The target is the CarD-like/TRCF RNAP-interacting domain-containing protein from Lachnospiraceae.

Target sequence: MFNKGDKIVYPVYGGGIVEDIEKTENGECYYLIKTLFGGLKIKLSTAKAENIGLRKVSSEDEIIETIKQVNSSNIVSSDNWNQRYKENLEKIKTGRLMEVAEVAKNLNSREKRRNLSGVEKKMFTNAKQIIVSEIILSNNIVKEKAEELLANLLFNC

Starting binder sequence: RSFSDEFNEIMRELQQIMGEFARREDREVSRELRRLFADAAREVRESGSSEAAEDFIDFFQDLAGLFGDEKAAAEIERLKERFLRRQ

This is the structural model for those sequences.
Amino acid sequence: MFNKGDKIVYPVYGGGIVEDIEKTENGECYYLIKTLFGGLKIKLSTAKAENIGLRKVSSEDEIIETIKQVNSSNIVSSDNWNQRYKENLEKIKTGRLMEVAEVAKNLNSREKRRNLSGVEKKMFTNAKQIIVSEIILSNNIVKEKAEELLANLLFNC
Amino acid sequence: RSFSDEFNEIMRELQQIMGEFARREDREVSRELRRLFADAAREVRESGSSEAAEDFIDFFQDLAGLFGDEKAAAEIERLKERFLRRQ
């Protein structure tokens, strides 16, 4: 259950805010969500929110701990390009910070080796944007600082 | 109508939708999207299962969403509803 003003993460689309809750004449309730990046307005049935994996933004400490845990782990990916892409997409769809960070770390490693396709570059951008938007909402800092924090915690260690 | 006929109809329509989606991207991304579709379609044909066909449709719906292509995502959703209704 979410309230007006709650900071949330919407799977695939990233961090946002519940701007309002509407009730129709039929008694159906909807969240009105605005994403941080792009300002996309999404109307989401309250009944569907849990099913899609909508969640509250994690605390600053939880975000840092999760990213450090991902950074210290060995991430194994498929040698098959199609299977690797499907696996990464499924992780992003979960909306869970650990899963999205694993995708970002994997794709960063491939980019350093110049082994990132055009479609994978779009996915890498999406994964980074999701994490950065959550950091911004949780730490209440500007985008540039959130990007720096992510890079220091996940990409430089 | 047999599953094979229904499947072939759905695949043709999905291929058309993905073709339009791919044309909205640059040449490199377009080529990669077409390769993804061809490979996934082959896997589903080898499987021959309704569940694999639904997963295939879901995969490309989510891909359209990741790229922010709302038109493709909506067209695929309508296609999925037709496929599921006939199962």

Every structure and binding effect described here is computed, and none is measured.

## Leu66 to Ile

The binder's Leu66, in helix 3, has no assignable contacts, since the starting design cannot be placed reliably on the target. Is the Ile mutant a stronger binder or a weaker one?

Prediction: A stronger one, and it becomes the parent sequence. Ile66 sits against the target's Leu89, Ile92, Met123 and Asn126. Its branched shape may suit this largely hydrophobic patch better than leucine's.

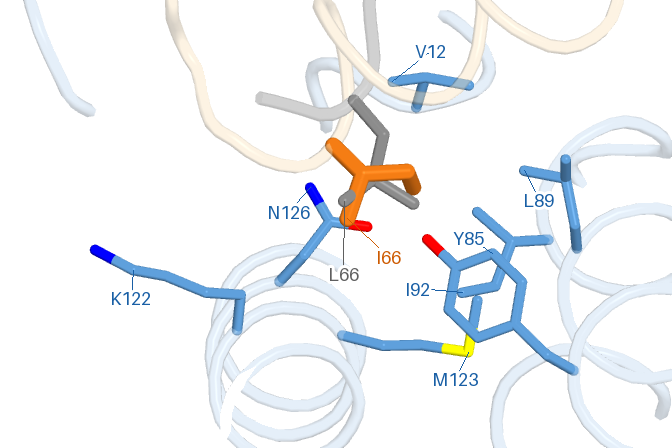
Leu66 to Ile near the target's Leu89, Ile92, Met123 and Asn126, with the old side chain gray, the new one orange and target residues blue. Only one of the repeated predictions is pictured each time, with dashes for its possible hydrogen bonds; some don't hold up in repeat predictions, and the text doesn't count them.

## Glu32 to Asn

The binder's Glu32, in helix 2, hydrogen-bonds to the target's Ser117 and the backbone of Gly118 and Val119. How does binding shift, if at all, with Asn?

Prediction: Downward, with no dependable pose. Shorter and uncharged, Asn probably cannot reproduce those bonds.

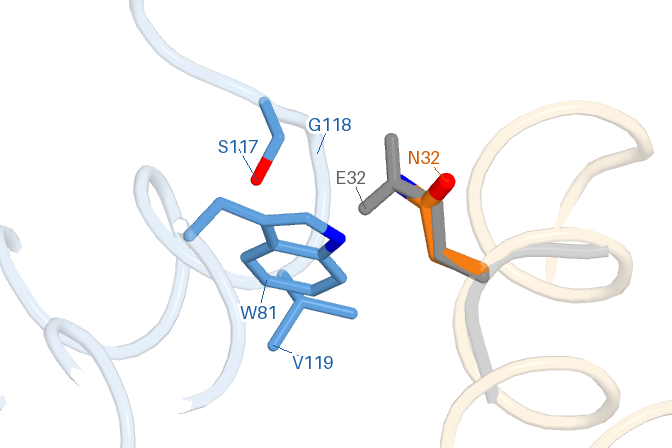
Glu32 to Asn, laid onto the earlier pose, near target residues Ser117, Gly118 and Val119.

## Leu33 to Lys

Next door, Leu33 rests on the target's Val119. What would you expect from Lys?

Prediction: Weaker binding, and an uncertain placement. A charged group is likely a poor partner for valine's methyl groups.

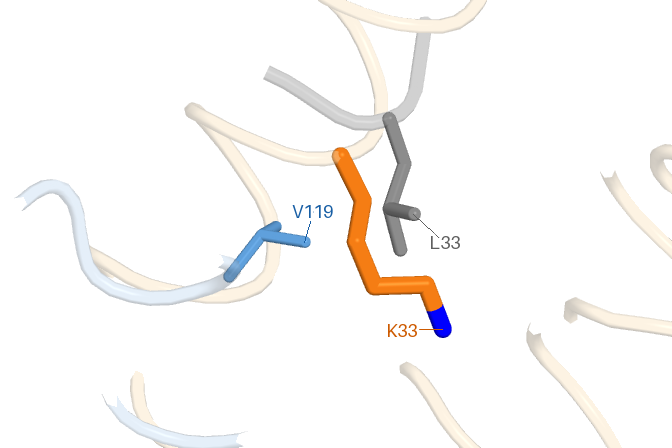
Leu33 to Lys near the target's Val119.

## Glu25 to Met

Glu25, in a binder loop, forms a salt bridge with the target's Lys122. Does Met raise, lower or preserve binding?

Prediction: It lowers it, leaving no reliable pose. Neutral Met cannot pair with lysine's charge, which may explain the loss.

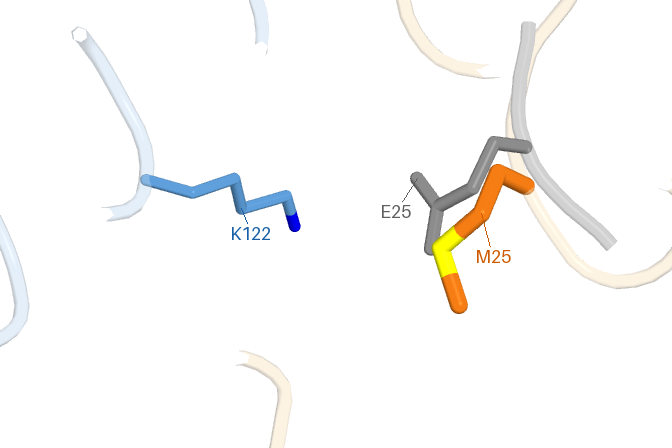
Glu25 to Met near the target's Lys122.

## Leu36 to Ser

Leu36, in binder helix 2, leans on the target's Trp81. Is the Ser mutant stronger or weaker than the parent sequence?

Prediction: Weaker, without a settled pose. Small, polar Ser presumably offers the tryptophan ring too little nonpolar surface.

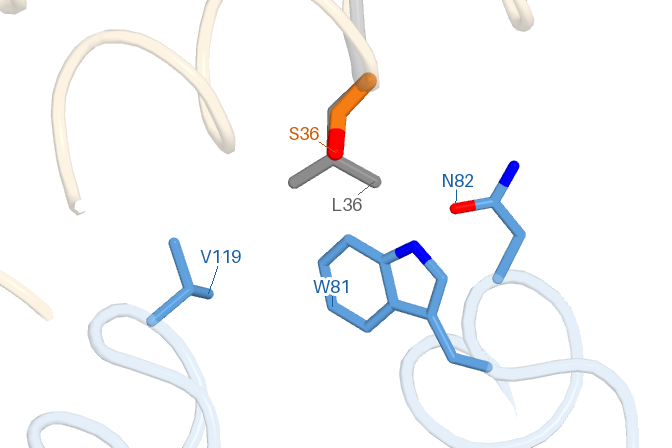
Leu36 to Ser, laid onto the earlier pose, near target residues Trp81, Asn82 and Val119.

## Phe67 to Tyr

Phe67, in binder helix 3, lies against the target's Val119 and Lys122. Can you tell how binding shifts with Tyr?

Prediction: It shifts downward, and the placement becomes doubtful. The added hydroxyl may lack room or a hydrogen-bonding partner.

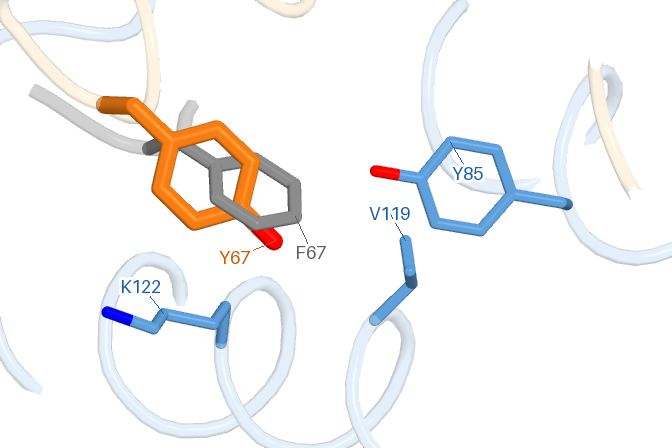
Phe67 to Tyr near the target's Tyr85, Val119 and Lys122.

## Gly65 to Ile

Gly65, also in helix 3, only grazes the target's Val12 and Tyr13. What should we expect from Ile?

Prediction: Stronger binding, so this is the new parent sequence. Ile65 packs against both residues, probably filling space that glycine leaves empty. The binder's Ile66 also gains the target's Val12 and Lys122, while its Leu63 loses the target's Tyr85.

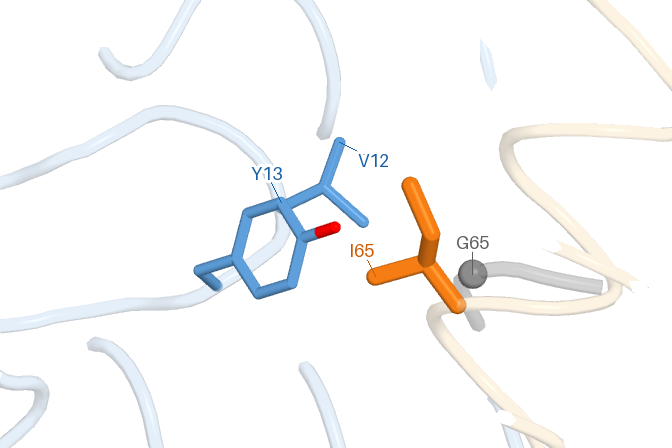
Gly65 to Ile near the target's Val12 and Tyr13.

## Leu36 to Phe

The binder's Leu36 now touches the target's Trp81, Asn82, Tyr85 and Val119. Does Phe raise, lower or preserve binding?

Prediction: It lowers it. Phe36 keeps only Trp81 and Tyr85. The binder's Leu63 regains Tyr85, but its Glu32, Arg35 and Asp39 lose contacts with the target's Ser117, Trp81 and Asn82, respectively. In these surroundings, the ring seems to unsettle helix 2.

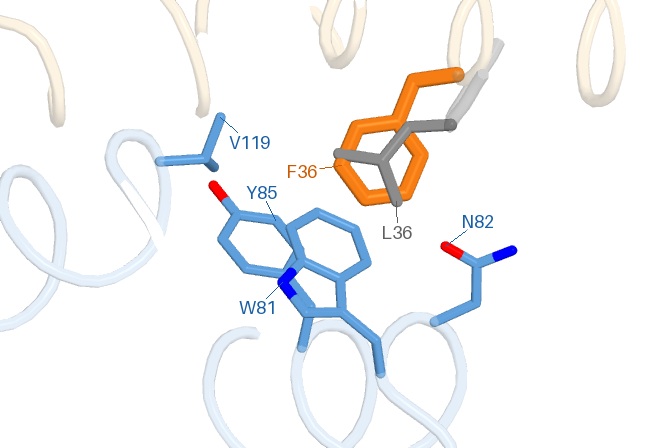
Leu36 to Phe near the target's Trp81, Asn82, Tyr85 and Val119.

## Glu32 to Ile

The binder's Glu32 still bonds to the target's Ser117 and the Gly118 and Val119 backbone. Does Ile make a stronger binder or a weaker one?

Prediction: A far weaker one, with no trustworthy pose. Ile's side chain cannot hydrogen-bond, so it likely leaves those target groups unpartnered.

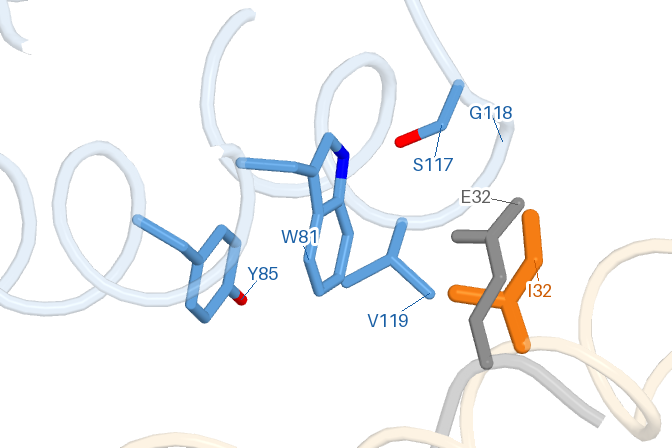
Glu32 to Ile near the target's Ser117, Gly118 and Val119.

## Glu32 to Tyr

Starting from the same hydrogen-bonded Glu32, how does binding shift with Tyr?

Prediction: Sharply downward, and the binder moves. Tyr32 meets the target's Trp81, Tyr85 and Val119. The binder's Val29 and Leu63 gain contacts, while its Leu33, Arg35 and Leu36 lose them. The new packing apparently cannot replace glutamate's bonds.

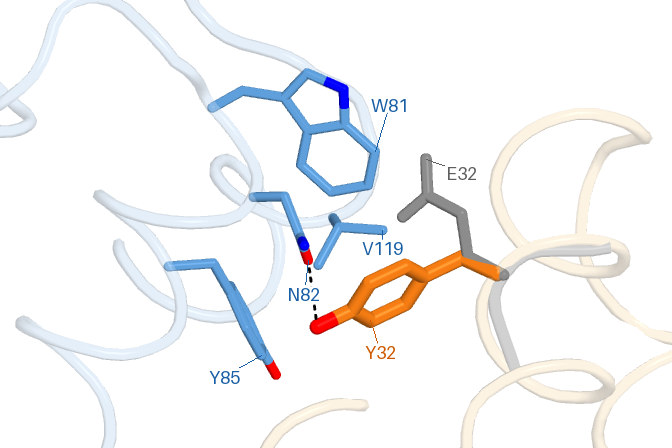
Glu32 to Tyr, with the old binder laid onto the new pose, near target residues Trp81, Tyr85 and Val119.

## Glu32 to Leu

Besides its hydrogen bonds, Glu32 has a packing contact with the target's Val119. What would you expect from Leu?

Prediction: Much weaker binding, with the pose unresolved. Together, the substitutions here suggest that the site needs both glutamate's reach and its carboxylate.

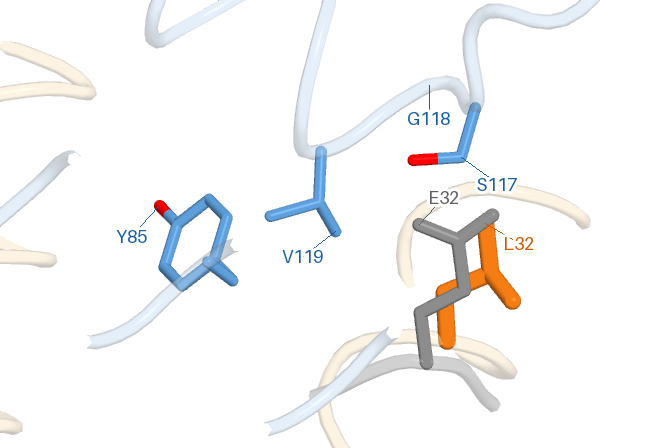
Glu32 to Leu near the target's Ser117, Gly118 and Val119.

## Leu63 to Tyr

Leu63, in binder helix 3, just brushes the target's Val119 and Met123. Does Tyr raise, lower or preserve binding?

Prediction: It lowers it greatly, and no clear pose emerges. A light contact need not mean spare room, and the ring may be too bulky.

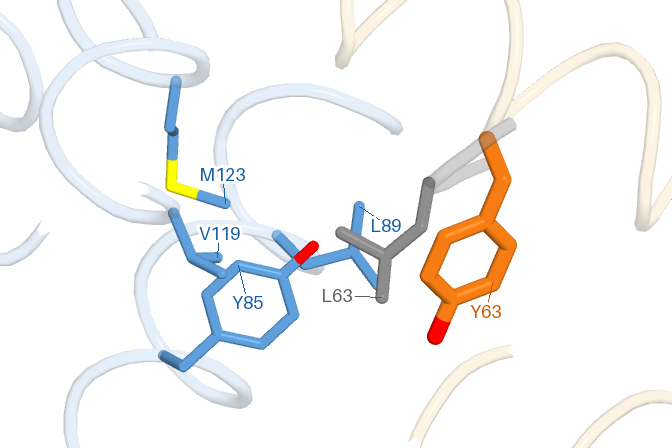
Leu63 to Tyr near the target's Tyr85, Leu89, Val119 and Met123.

## Val29 to His

Val29, in binder helix 2, sits against the target's Gly118. Which describes the His mutant, stronger or weaker?

Prediction: Far weaker, with no convincing placement. Glycine allows a close approach, which a larger, polar ring could obstruct.

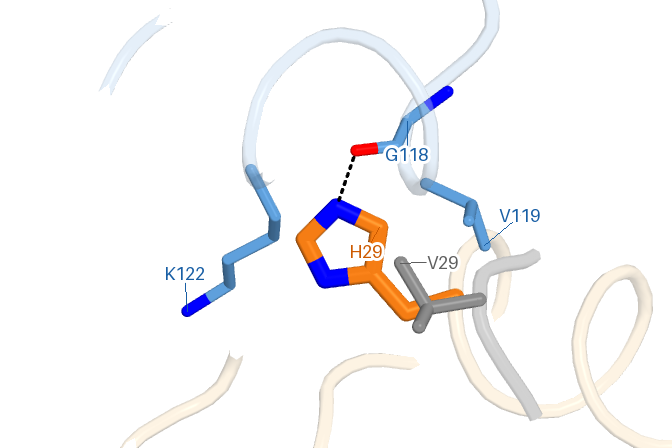
Val29 to His near the target's Gly118, Val119 and Lys122.

## Asp62 to Ala

Asp62, in binder helix 3, touches the target's Leu89 and forms a salt bridge with its Lys93. Which way does binding shift with Ala, if at all?

Prediction: Strongly upward, giving a new parent sequence. Ala62 touches both residues without the salt bridge, and the binder's Glu70 gains the target's Leu40. Perhaps a charge beside Leu89 costs more than the bridge repays. Alanine also favors helices.

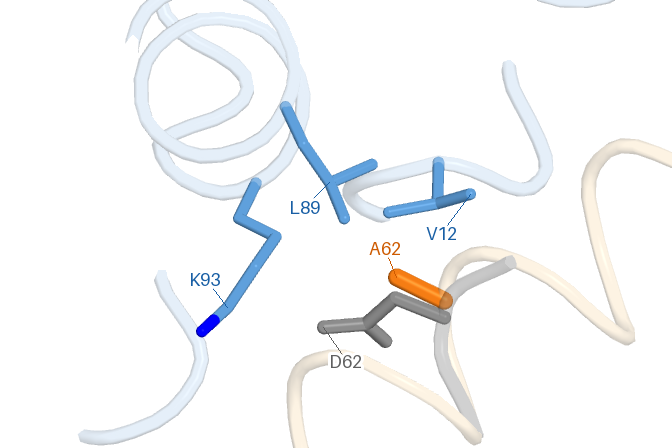
Asp62 to Ala near the target's Val12, Leu89 and Lys93.

## Leu36 to Phe and Phe59 to Leu

The binder's Leu36 now contacts the target's Trp81 and Tyr85, while Phe59, in helix 3, contacts the target's Lys86 and Leu89. What would you expect from Phe36 and Leu59 together?

Prediction: Stronger binding, and both enter the parent sequence. Phe36 spans the target's Trp81, Asn82, Tyr85, Lys86 and Leu89, and Leu59 meets Leu89 and Glu90. The binder's Asp58 gains a salt bridge to the target's Lys93, while its Ala62 loses Leu89.

The smaller Leu59 may make room for the ring that fared worse earlier. But Ala62 has also arrived since then, and Leu59 is never tried alone, so neither substitution can take the credit.

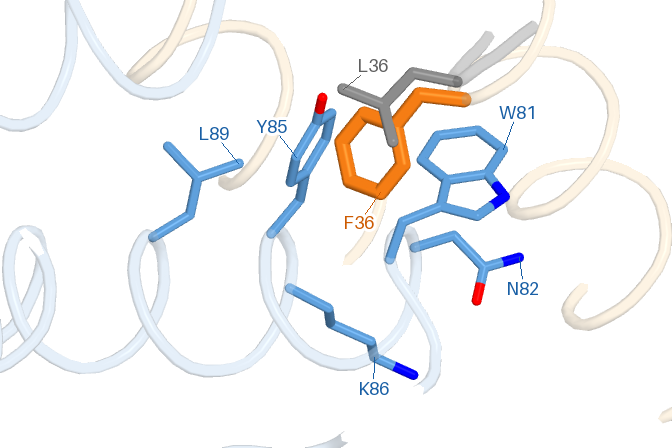
Leu36 to Phe near the target's Trp81, Asn82, Tyr85, Lys86 and Leu89.

## Leu63 to Tyr in the current parent sequence

The binder's Leu63 now rests on the target's Leu89. Does Tyr raise, lower or preserve binding here?

Prediction: It lowers it greatly. Tyr63 only skims the target's Tyr85 and Val119. The binder's Val29 gains Val119, but its Glu32, Arg35 and Ile66 lose the target's Tyr85, Trp81 and Met123, respectively. Again, excess bulk is a plausible cause.

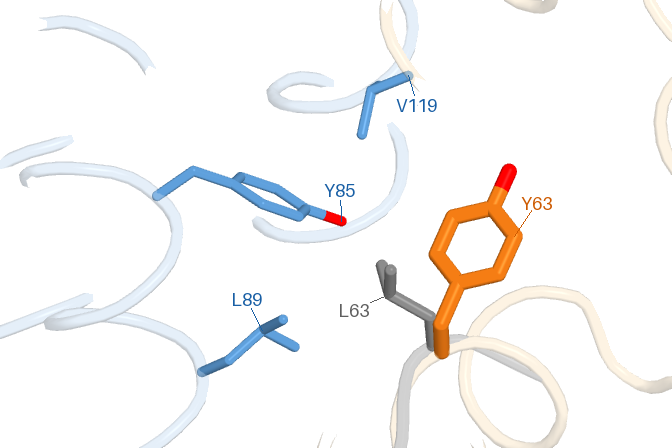
Leu63 to Tyr near the target's Tyr85, Leu89 and Val119.

## Leu33 to Ile

The binder's Leu33 still lies on the target's Val119. Is the Ile mutant stronger or weaker?

Prediction: Neither; it binds about equally, and the parent sequence stays. Ile33 makes only faint contact with Val119, and the binder's Glu32 loses its hydrogen bond to the target's Tyr85. Staying nonpolar may matter more here than exact shape.

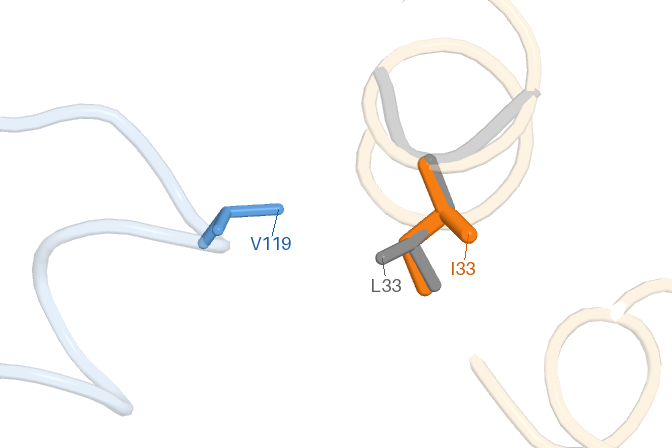
Leu33 to Ile near the target's Val119.

## Glu75 to Ala

Glu75, in binder helix 4, has no lasting contact with the target. How does binding shift, if at all, with Ala?

Prediction: It hardly shifts, and Glu75 is kept. Ala75 makes no steady contact either. The salt bridge from the binder's Glu25 to the target's Lys122 disappears, which local contacts do not explain.

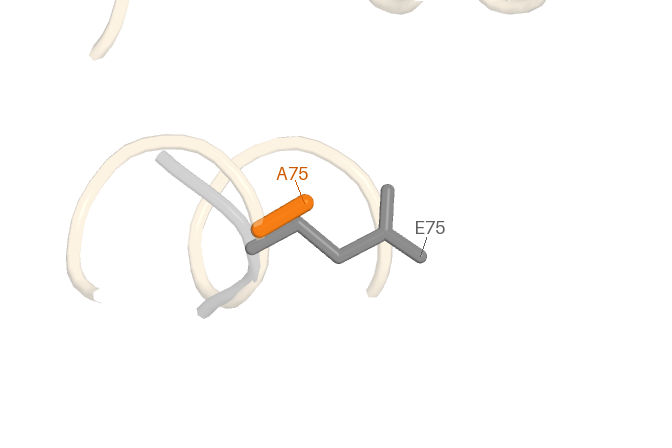
Glu75 to Ala, with no target residue close enough to draw.

## What the predictions favor

The best design carries Leu36 to Phe, Phe59 to Leu, Asp62 to Ala, Gly65 to Ile and Leu66 to Ile. It has a confidently modelled interface and is predicted to bind far better than the start.

Final binder sequence: RSFSDEFNEIMRELQQIMGEFARREDREVSRELRRFFADAAREVRESGSSEAAEDFIDLFQALAIIFGDEKAAAEIERLKERFLRRQ

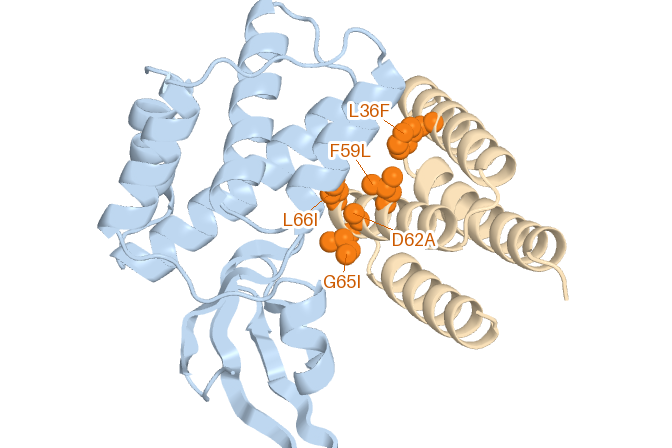
The final complex, with the target pale blue, the binder pale orange and side chains that differ from the start as orange spheres.

The predictions favor a hydrophobic center. On binder helix 3, Ile65 covers the target's Val12 and Tyr13, Ile66 reaches its Ile92 and Met123, Leu63 meets its Leu89, and Phe67 its Val119. Position 62 does better with Ala than Asp. On helix 2, the preference is for compact Val29, nonpolar Leu or Ile at 33, and Phe36 along the target's Trp81 to Leu89 stretch, provided Leu59 and Ala62 accompany it.

The clearest polar requirement is the binder's Glu32, bonded to the backbone of the target's Gly118 and Val119. Around it, the binder's Glu25, Glu43 and Asp58 pair with the target's Lys122, Lys86 and Lys93, and its Glu77 and Glu81 with Lys48, though these last four acidic positions go untested.

The predictions argue against replacing Glu32, and against Met at 25, His at 29, Lys at 33, Ser at 36, and Tyr at 63 or 67.